The surface this binder covers is mostly greasy and edged with positive charge: two neighbouring helices supply aromatic and aliphatic side chains, lysines and arginines sit around them, and strands and loops close off one side. It belongs to the ribosomal-protein-alanine acetyltransferase of Candidatus Roizmanbacteria, or perhaps to one domain of it. The binder is an 88-residue minibinder made of three helices and a short tail. Every structure and every verdict on binding here comes from computation, not from an experiment.

Target sequence: MIKIIRRPLKESEVKSLIKDIRLYPDLVYVKESRFRKYNNAFIVEQNGEFVGLCGIYEMKDWVKLGPLVFLKKFHGKGYGKILLNKIVDDYSDKNIFITSSNIAVQKIISKLTFKEVSSYYNLPFSIILFLIKQLYEHIHLKMITEYFRKKFSMKRNVRKYYIKIRGG

Starting binder sequence: SLIERLEAQMEKLADEDEAASDEVEEAQAAGDGISEEEMEEYRAERAERARRLLPLLFRYTLANGGSPGEFVASLAEFLVVAALEKSQ

In the starting model, the binder's helix 1 is acidic, and its D15, D22 and E25 form salt bridges with K142 and K31 on the target. Helix 2 lays L53, L57 and Y60 against the target's L141, I144 and F148. Helix 3 adds F78, over I139, M143, I144 and Y147, and L84, near F97, T99 and L131. The tail, residues 85 to 88, runs past the target's R34, Y38, Y57 and K64. Each mutant below carries two mutations and is compared with the working design, the best found so far.

The first mutant combines D22P in helix 1 with L75H in helix 3. By the model, it is far less likely to bind. D22 had paired with the target's K31, and L75 had rested on F148; the mutant gets no placement firm enough to read contacts from. Proline disrupts helices and histidine is more polar than leucine, so either change could be responsible. The working design stays as it was.

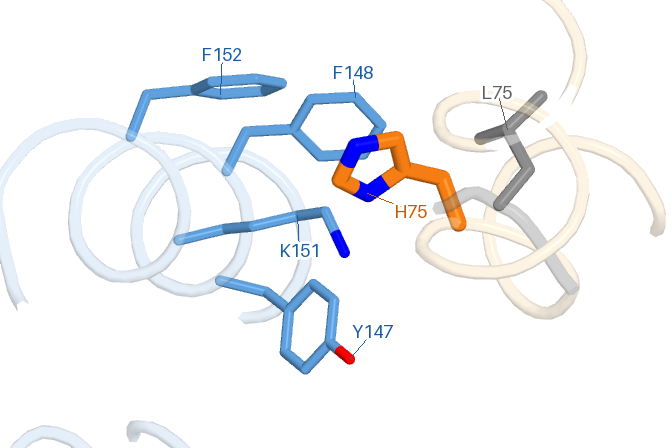
L75H, with the mutant laid onto the earlier pose, near Y147, F148, K151 and F152; the old side chain is gray, the new one orange and the target's residues blue. These views use one predicted model apiece and draw its polar contacts as dashes; only those that persist from model to model count as bonds in the text.

Next come D17I in helix 1 and N64S in helix 2, a pair predicted to be deleterious. D17 hydrogen-bonds to the backbone of the target's L141 and packs against that residue; I17 keeps only the packing, since its side chain cannot hydrogen-bond. S64 still meets F152, as N64 did. The lost hydrogen bond is a plausible cause, but the pair is untested apart, and neither mutation is kept.

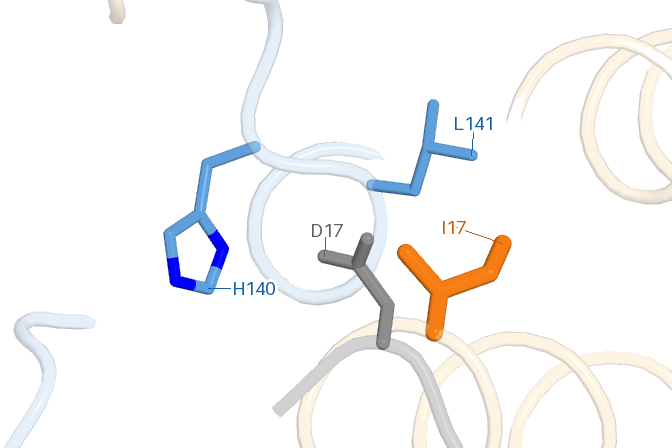
D17I beside the target's H140 and L141.

E70D, in helix 3, and Q88N, at the end of the tail, are predicted to be neutral together. D70 no longer holds the contact E70 had with F152. N88 gives up a backbone hydrogen bond to R34 and packing on Y38 for light touches on K37, N39 and Y57. These contacts may simply count for little at the edge of the interface. The working design does not change.

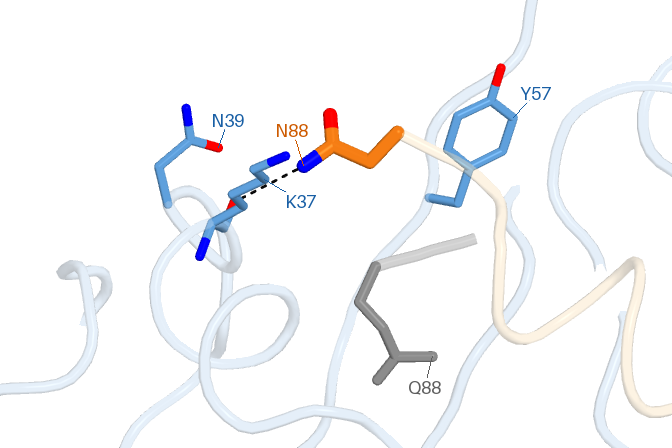
Q88N, with the old binder laid onto the new pose, near K37, N39 and Y57.

Two tail mutations follow, E85L and S87D, and the model sees no real difference in binding. L85 stays against the target's V28 and gains a backbone hydrogen bond to R34. D87 keeps Y57 but loses F130 and the hydrogen bond S87 made to K64. Gains and losses may roughly cancel. Neither mutation is carried forward.

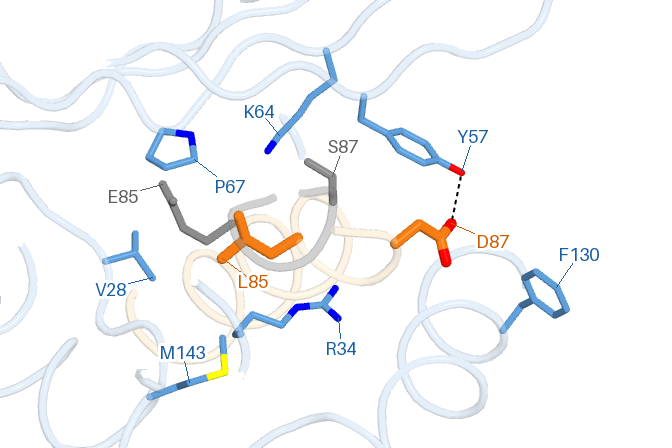
E85L and S87D among V28, R34, Y57, K64, P67, F130 and M143.

S87P now joins Q88N in the tail, and this mutant is more likely to bind, by the model. P87 swaps S87's contacts with Y57, F130 and K64 for packing on K37 and Y38, while N88 only grazes its neighbours. That is no obvious gain in contacts; proline's stiffness may help steady the tail. Q88N was neutral alongside E70D, which points towards the proline without proving its role. Both mutations enter the working design.

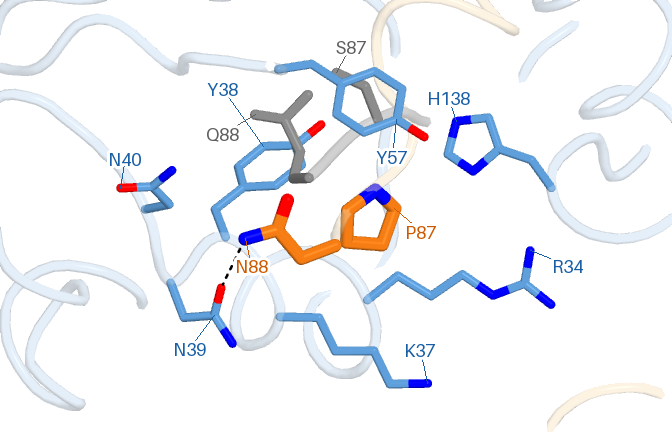
S87P and Q88N, with the old binder laid onto the new pose, near R34, K37, Y38, N39, N40, Y57 and H138.

With T61I in helix 2 and N88S in the tail, predicted binding is about level with the working design. I61 reaches F148 as well as the F152 that T61 already touched, and S88 keeps most of N88's faint contacts but not the one with Y57. A little more grease beside those two rings brings no visible benefit. The working design keeps T61 and N88.

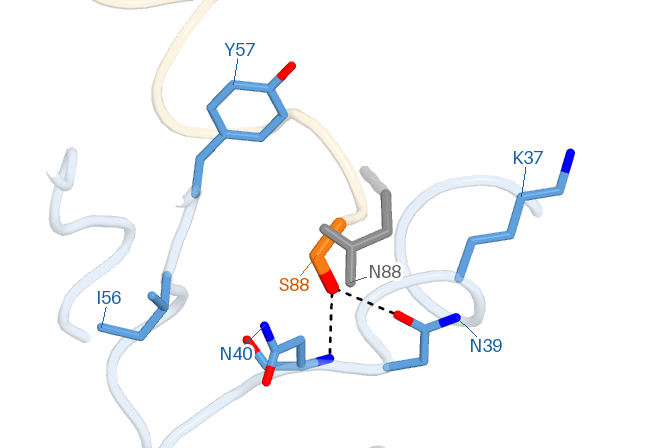
N88S near the target's K37, N39, N40, I56 and Y57.

The next pair is L57I in helix 2 and K86N in the tail, and it is predicted to be beneficial. I57 holds the same two neighbours as L57, I144 and F148. K86 had contacted Q134 and H138; N86 instead makes a backbone hydrogen bond to K64, and P87 gains one to R34. Removing a positive charge from a stretch near R34 and K64 is a reasonable explanation, though the two mutations were not separated. Both are adopted.

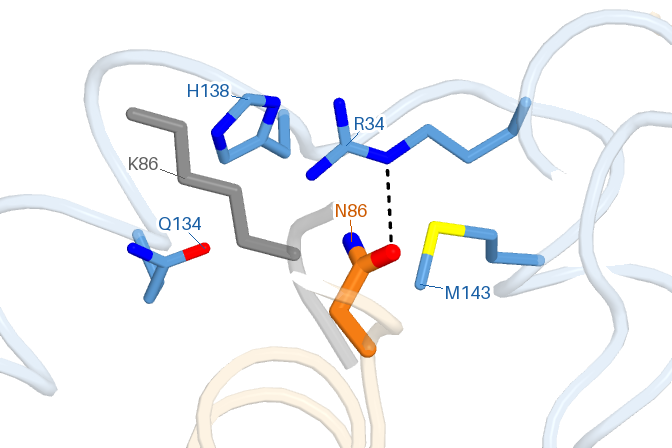
K86N near the target's R34, Q134, H138 and M143.

N64D in helix 2 and F78Y in helix 3 make a mutant that is far less likely to bind, by the model. Yet D64 still packs on F152, and Y78 keeps all four of F78's neighbours, I139, M143, I144 and Y147, while adding a hydrogen bond to the backbone of H140. Elsewhere, E11 loses its salt bridge with K142. These contacts do not account for so large a drop. The working design retains N64 and F78.

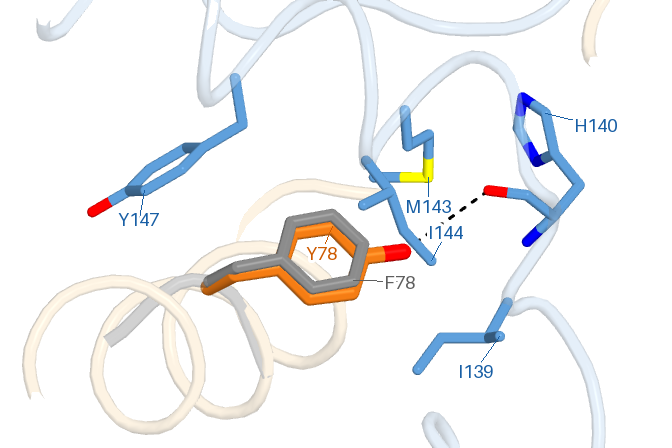
F78Y among the target's I139, H140, M143, I144 and Y147.

E77D and L84F both fall in helix 3, and together they are predicted to be beneficial. D77 keeps E77's hydrogen bond and packing with Y147 and gains a salt bridge with R156. F84 keeps L84's backbone hydrogen bond to K64 and its packing on F97, T99, L131 and Y161, then adds Y120 and L123. A larger aromatic ring suits this greasy, partly aromatic pocket, and an acid suits an arginine. Both mutations join the working design, with the credit shared.

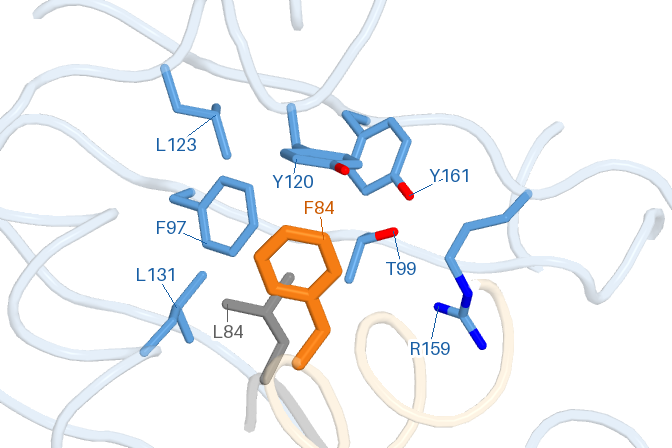
L84F among the target's F97, T99, Y120, L123, L131, R159 and Y161.

D17E, in helix 1, is paired with F84I, in helix 3, and the model finds this mutant less likely to bind. E17 retains D17's hydrogen bond to the backbone of L141 and the packing there. I84 loses the backbone hydrogen bond to K64 and the contacts with F97, Y120 and L123. Isoleucine is smaller and not aromatic, so a poorer fit is the likelier reason. D17 and F84 stay.

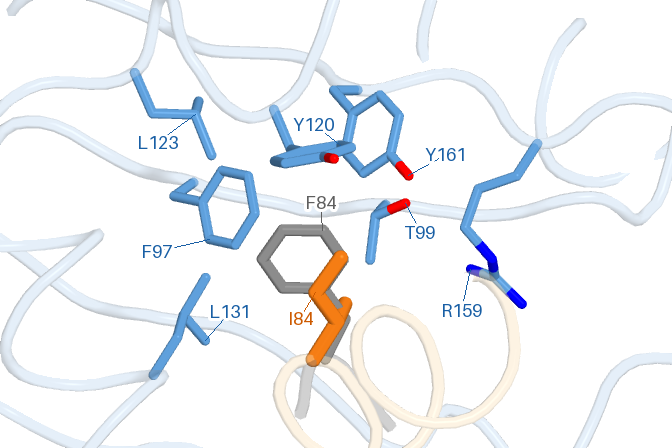
F84I, made alongside D17E, near F97, T99, Y120, L123, L131, R159 and Y161.

F84I returns, this time with S74G in the same helix, and the pair is predicted to be strongly deleterious. I84 again loses K64, F97 and L123. G74 has no side chain to replace S74's hydrogen bond to K151, and nearby E70 loses its salt bridge with K151 while F71 comes away from F148. The drop is larger than with D17E, which hints that S74G adds harm of its own. The working design is unchanged.

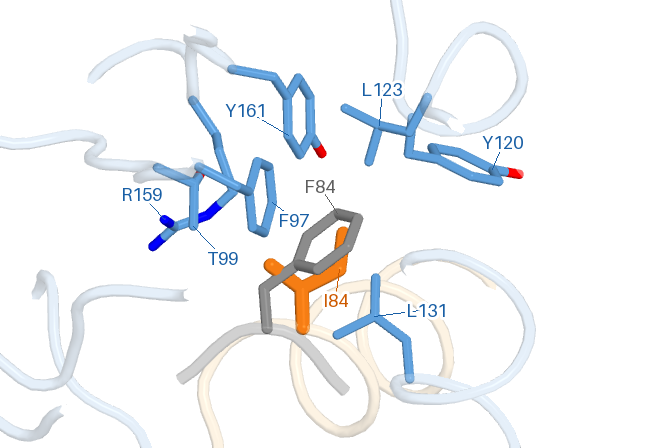
F84I, made alongside S74G, near F97, T99, Y120, L123, L131, R159 and Y161.

A50F in helix 2 and L75Y in helix 3 are together predicted to be deleterious. F50 packs on I139, H140, L141 and I144, where A50 made only slight contact with L141, and Y75 stays on F148. The salt bridge between D77 and R156 disappears, however. Phenylalanine's bulk may force a shift, but the contacts alone do not settle it. A50 and L75 remain.

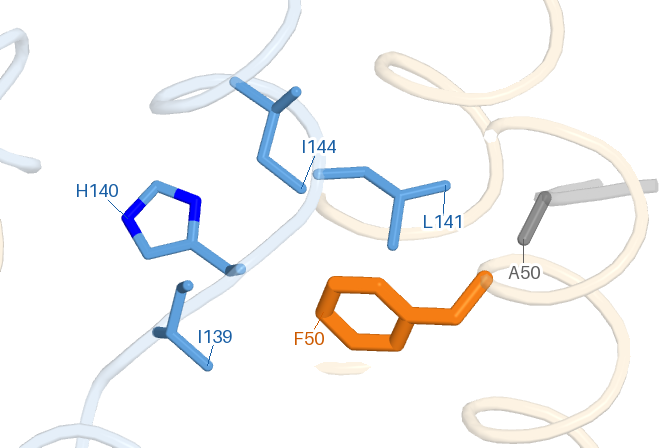
A50F near the target's I139, H140, L141 and I144.

In the tail, E85F and N88M give a mutant that is less likely to bind, by the model. E85 had a salt bridge with R159; F85 turns to V28 and P67 instead. M88 loses N88's hydrogen bonds to K64 and N40, and the backbone hydrogen bonds of N86 and P87 go too. Greasy side chains cannot replace the lost charge and polarity, which probably matters here. Neither mutation is kept.

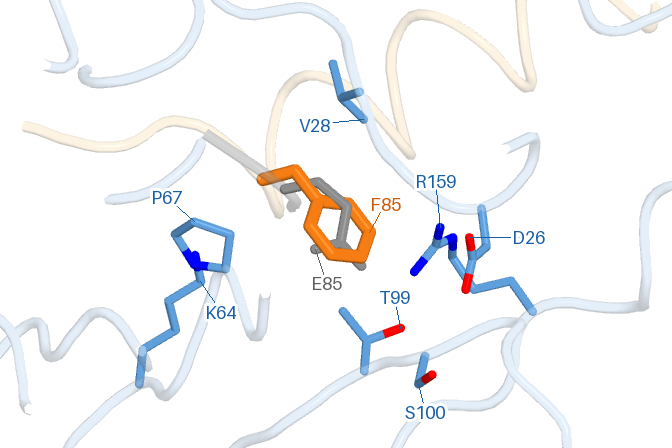
E85F near the target's D26, V28, K64, P67, T99, S100 and R159.

N64F in helix 2 and D77N in helix 3 are predicted to be deleterious as a pair. F64 still packs on F152. N77 keeps the hydrogen bond to Y147 but loses the salt bridge with R156, as a neutral side chain must. That loss may explain the result, although N64F cannot be ruled out. The working design keeps N64 and D77.

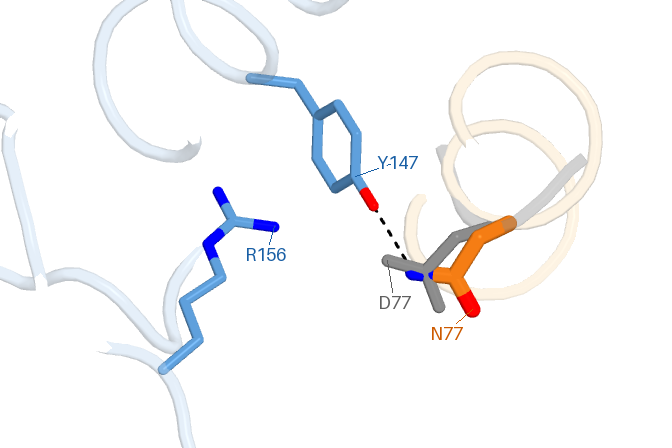
D77N near the target's Y147 and R156.

For E25D in helix 1 with L75M in helix 3, the predicted effect is neutral. D25 keeps the salt bridge with K31 but drops E25's hydrogen bond to S33, which D22 picks up. M75 rests on F148 just as L75 did. Both swaps preserve the character of the side chain, charged in one case and greasy in the other. The working design stands.

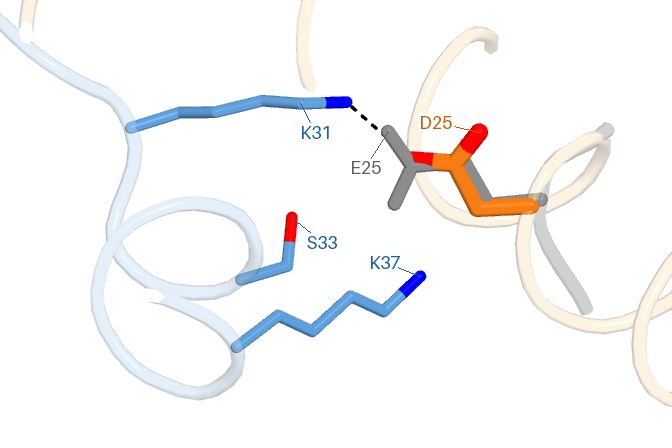
E25D near the target's K31, S33 and K37.

N64Y, in helix 2, and F84Y, in helix 3, form a mutant predicted to be deleterious. Y64 still meets F152. Y84 keeps the backbone hydrogen bond to K64 and the packing on F97, T99 and L131, but loses Y120, L123 and Y161. Tyrosine's hydroxyl is probably unwelcome in so greasy a pocket, though N64Y may contribute. Neither mutation is adopted.

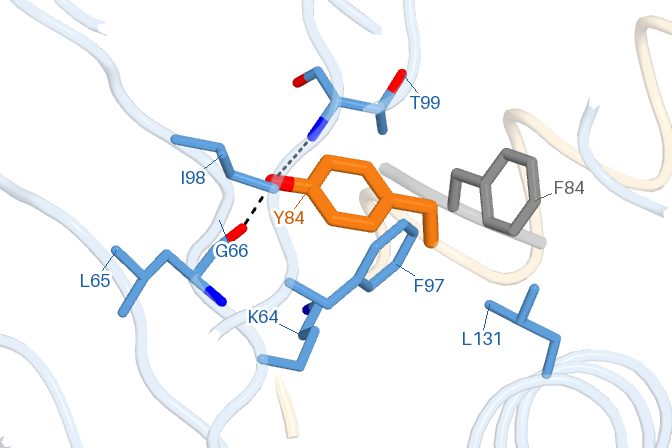
F84Y near the target's K64, L65, G66, F97, I98, T99 and L131.

The best design overall is therefore the one reached with E77D and L84F. It differs from the start by L57I, E77D, L84F, K86N, S87P and Q88N, and it is predicted to be far more likely to bind than the starting design, with a confidently modelled interface.

Final binder sequence: SLIERLEAQMEKLADEDEAASDEVEEAQAAGDGISEEEMEEYRAERAERARRLLPLIFRYTLANGGSPGEFVASLADFLVVAAFENPN

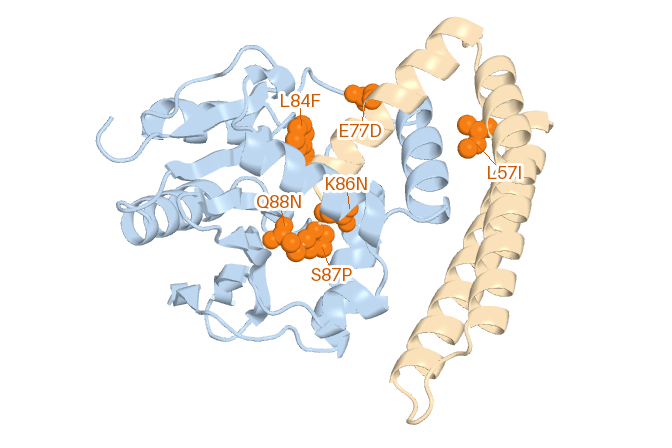
The whole final complex, with the target pale blue, the binder pale orange and the side chains that differ from the start shown as orange spheres.

What the predictions favor for this target is a greasy core framed by acids. Position 84 carries much of the interface and wants phenylalanine: isoleucine and tyrosine both appear only in mutants that fare worse. F78 and L75 cover the target's helices; methionine seems tolerated at 75, while histidine and tyrosine come only in losing pairs. Around this core, the acids of helix 1 suit K31 and K142, and aspartate at 77 suits R156. S74, near K151, looks worth keeping. In the tail, P87 with N86 and N88 is the favored combination, although the share of each is unresolved; phenylalanine at 85 and methionine at 88 were tried only together, and did poorly. Position 64 calls for caution, since serine, aspartate, phenylalanine and tyrosine all sat in losing pairs, never alone. The things to avoid are a proline within helix 1, polar groups in the greasy pocket, and the loss of acids that face the target's lysines and arginines. Extra contacts are no guarantee either, as A50F shows.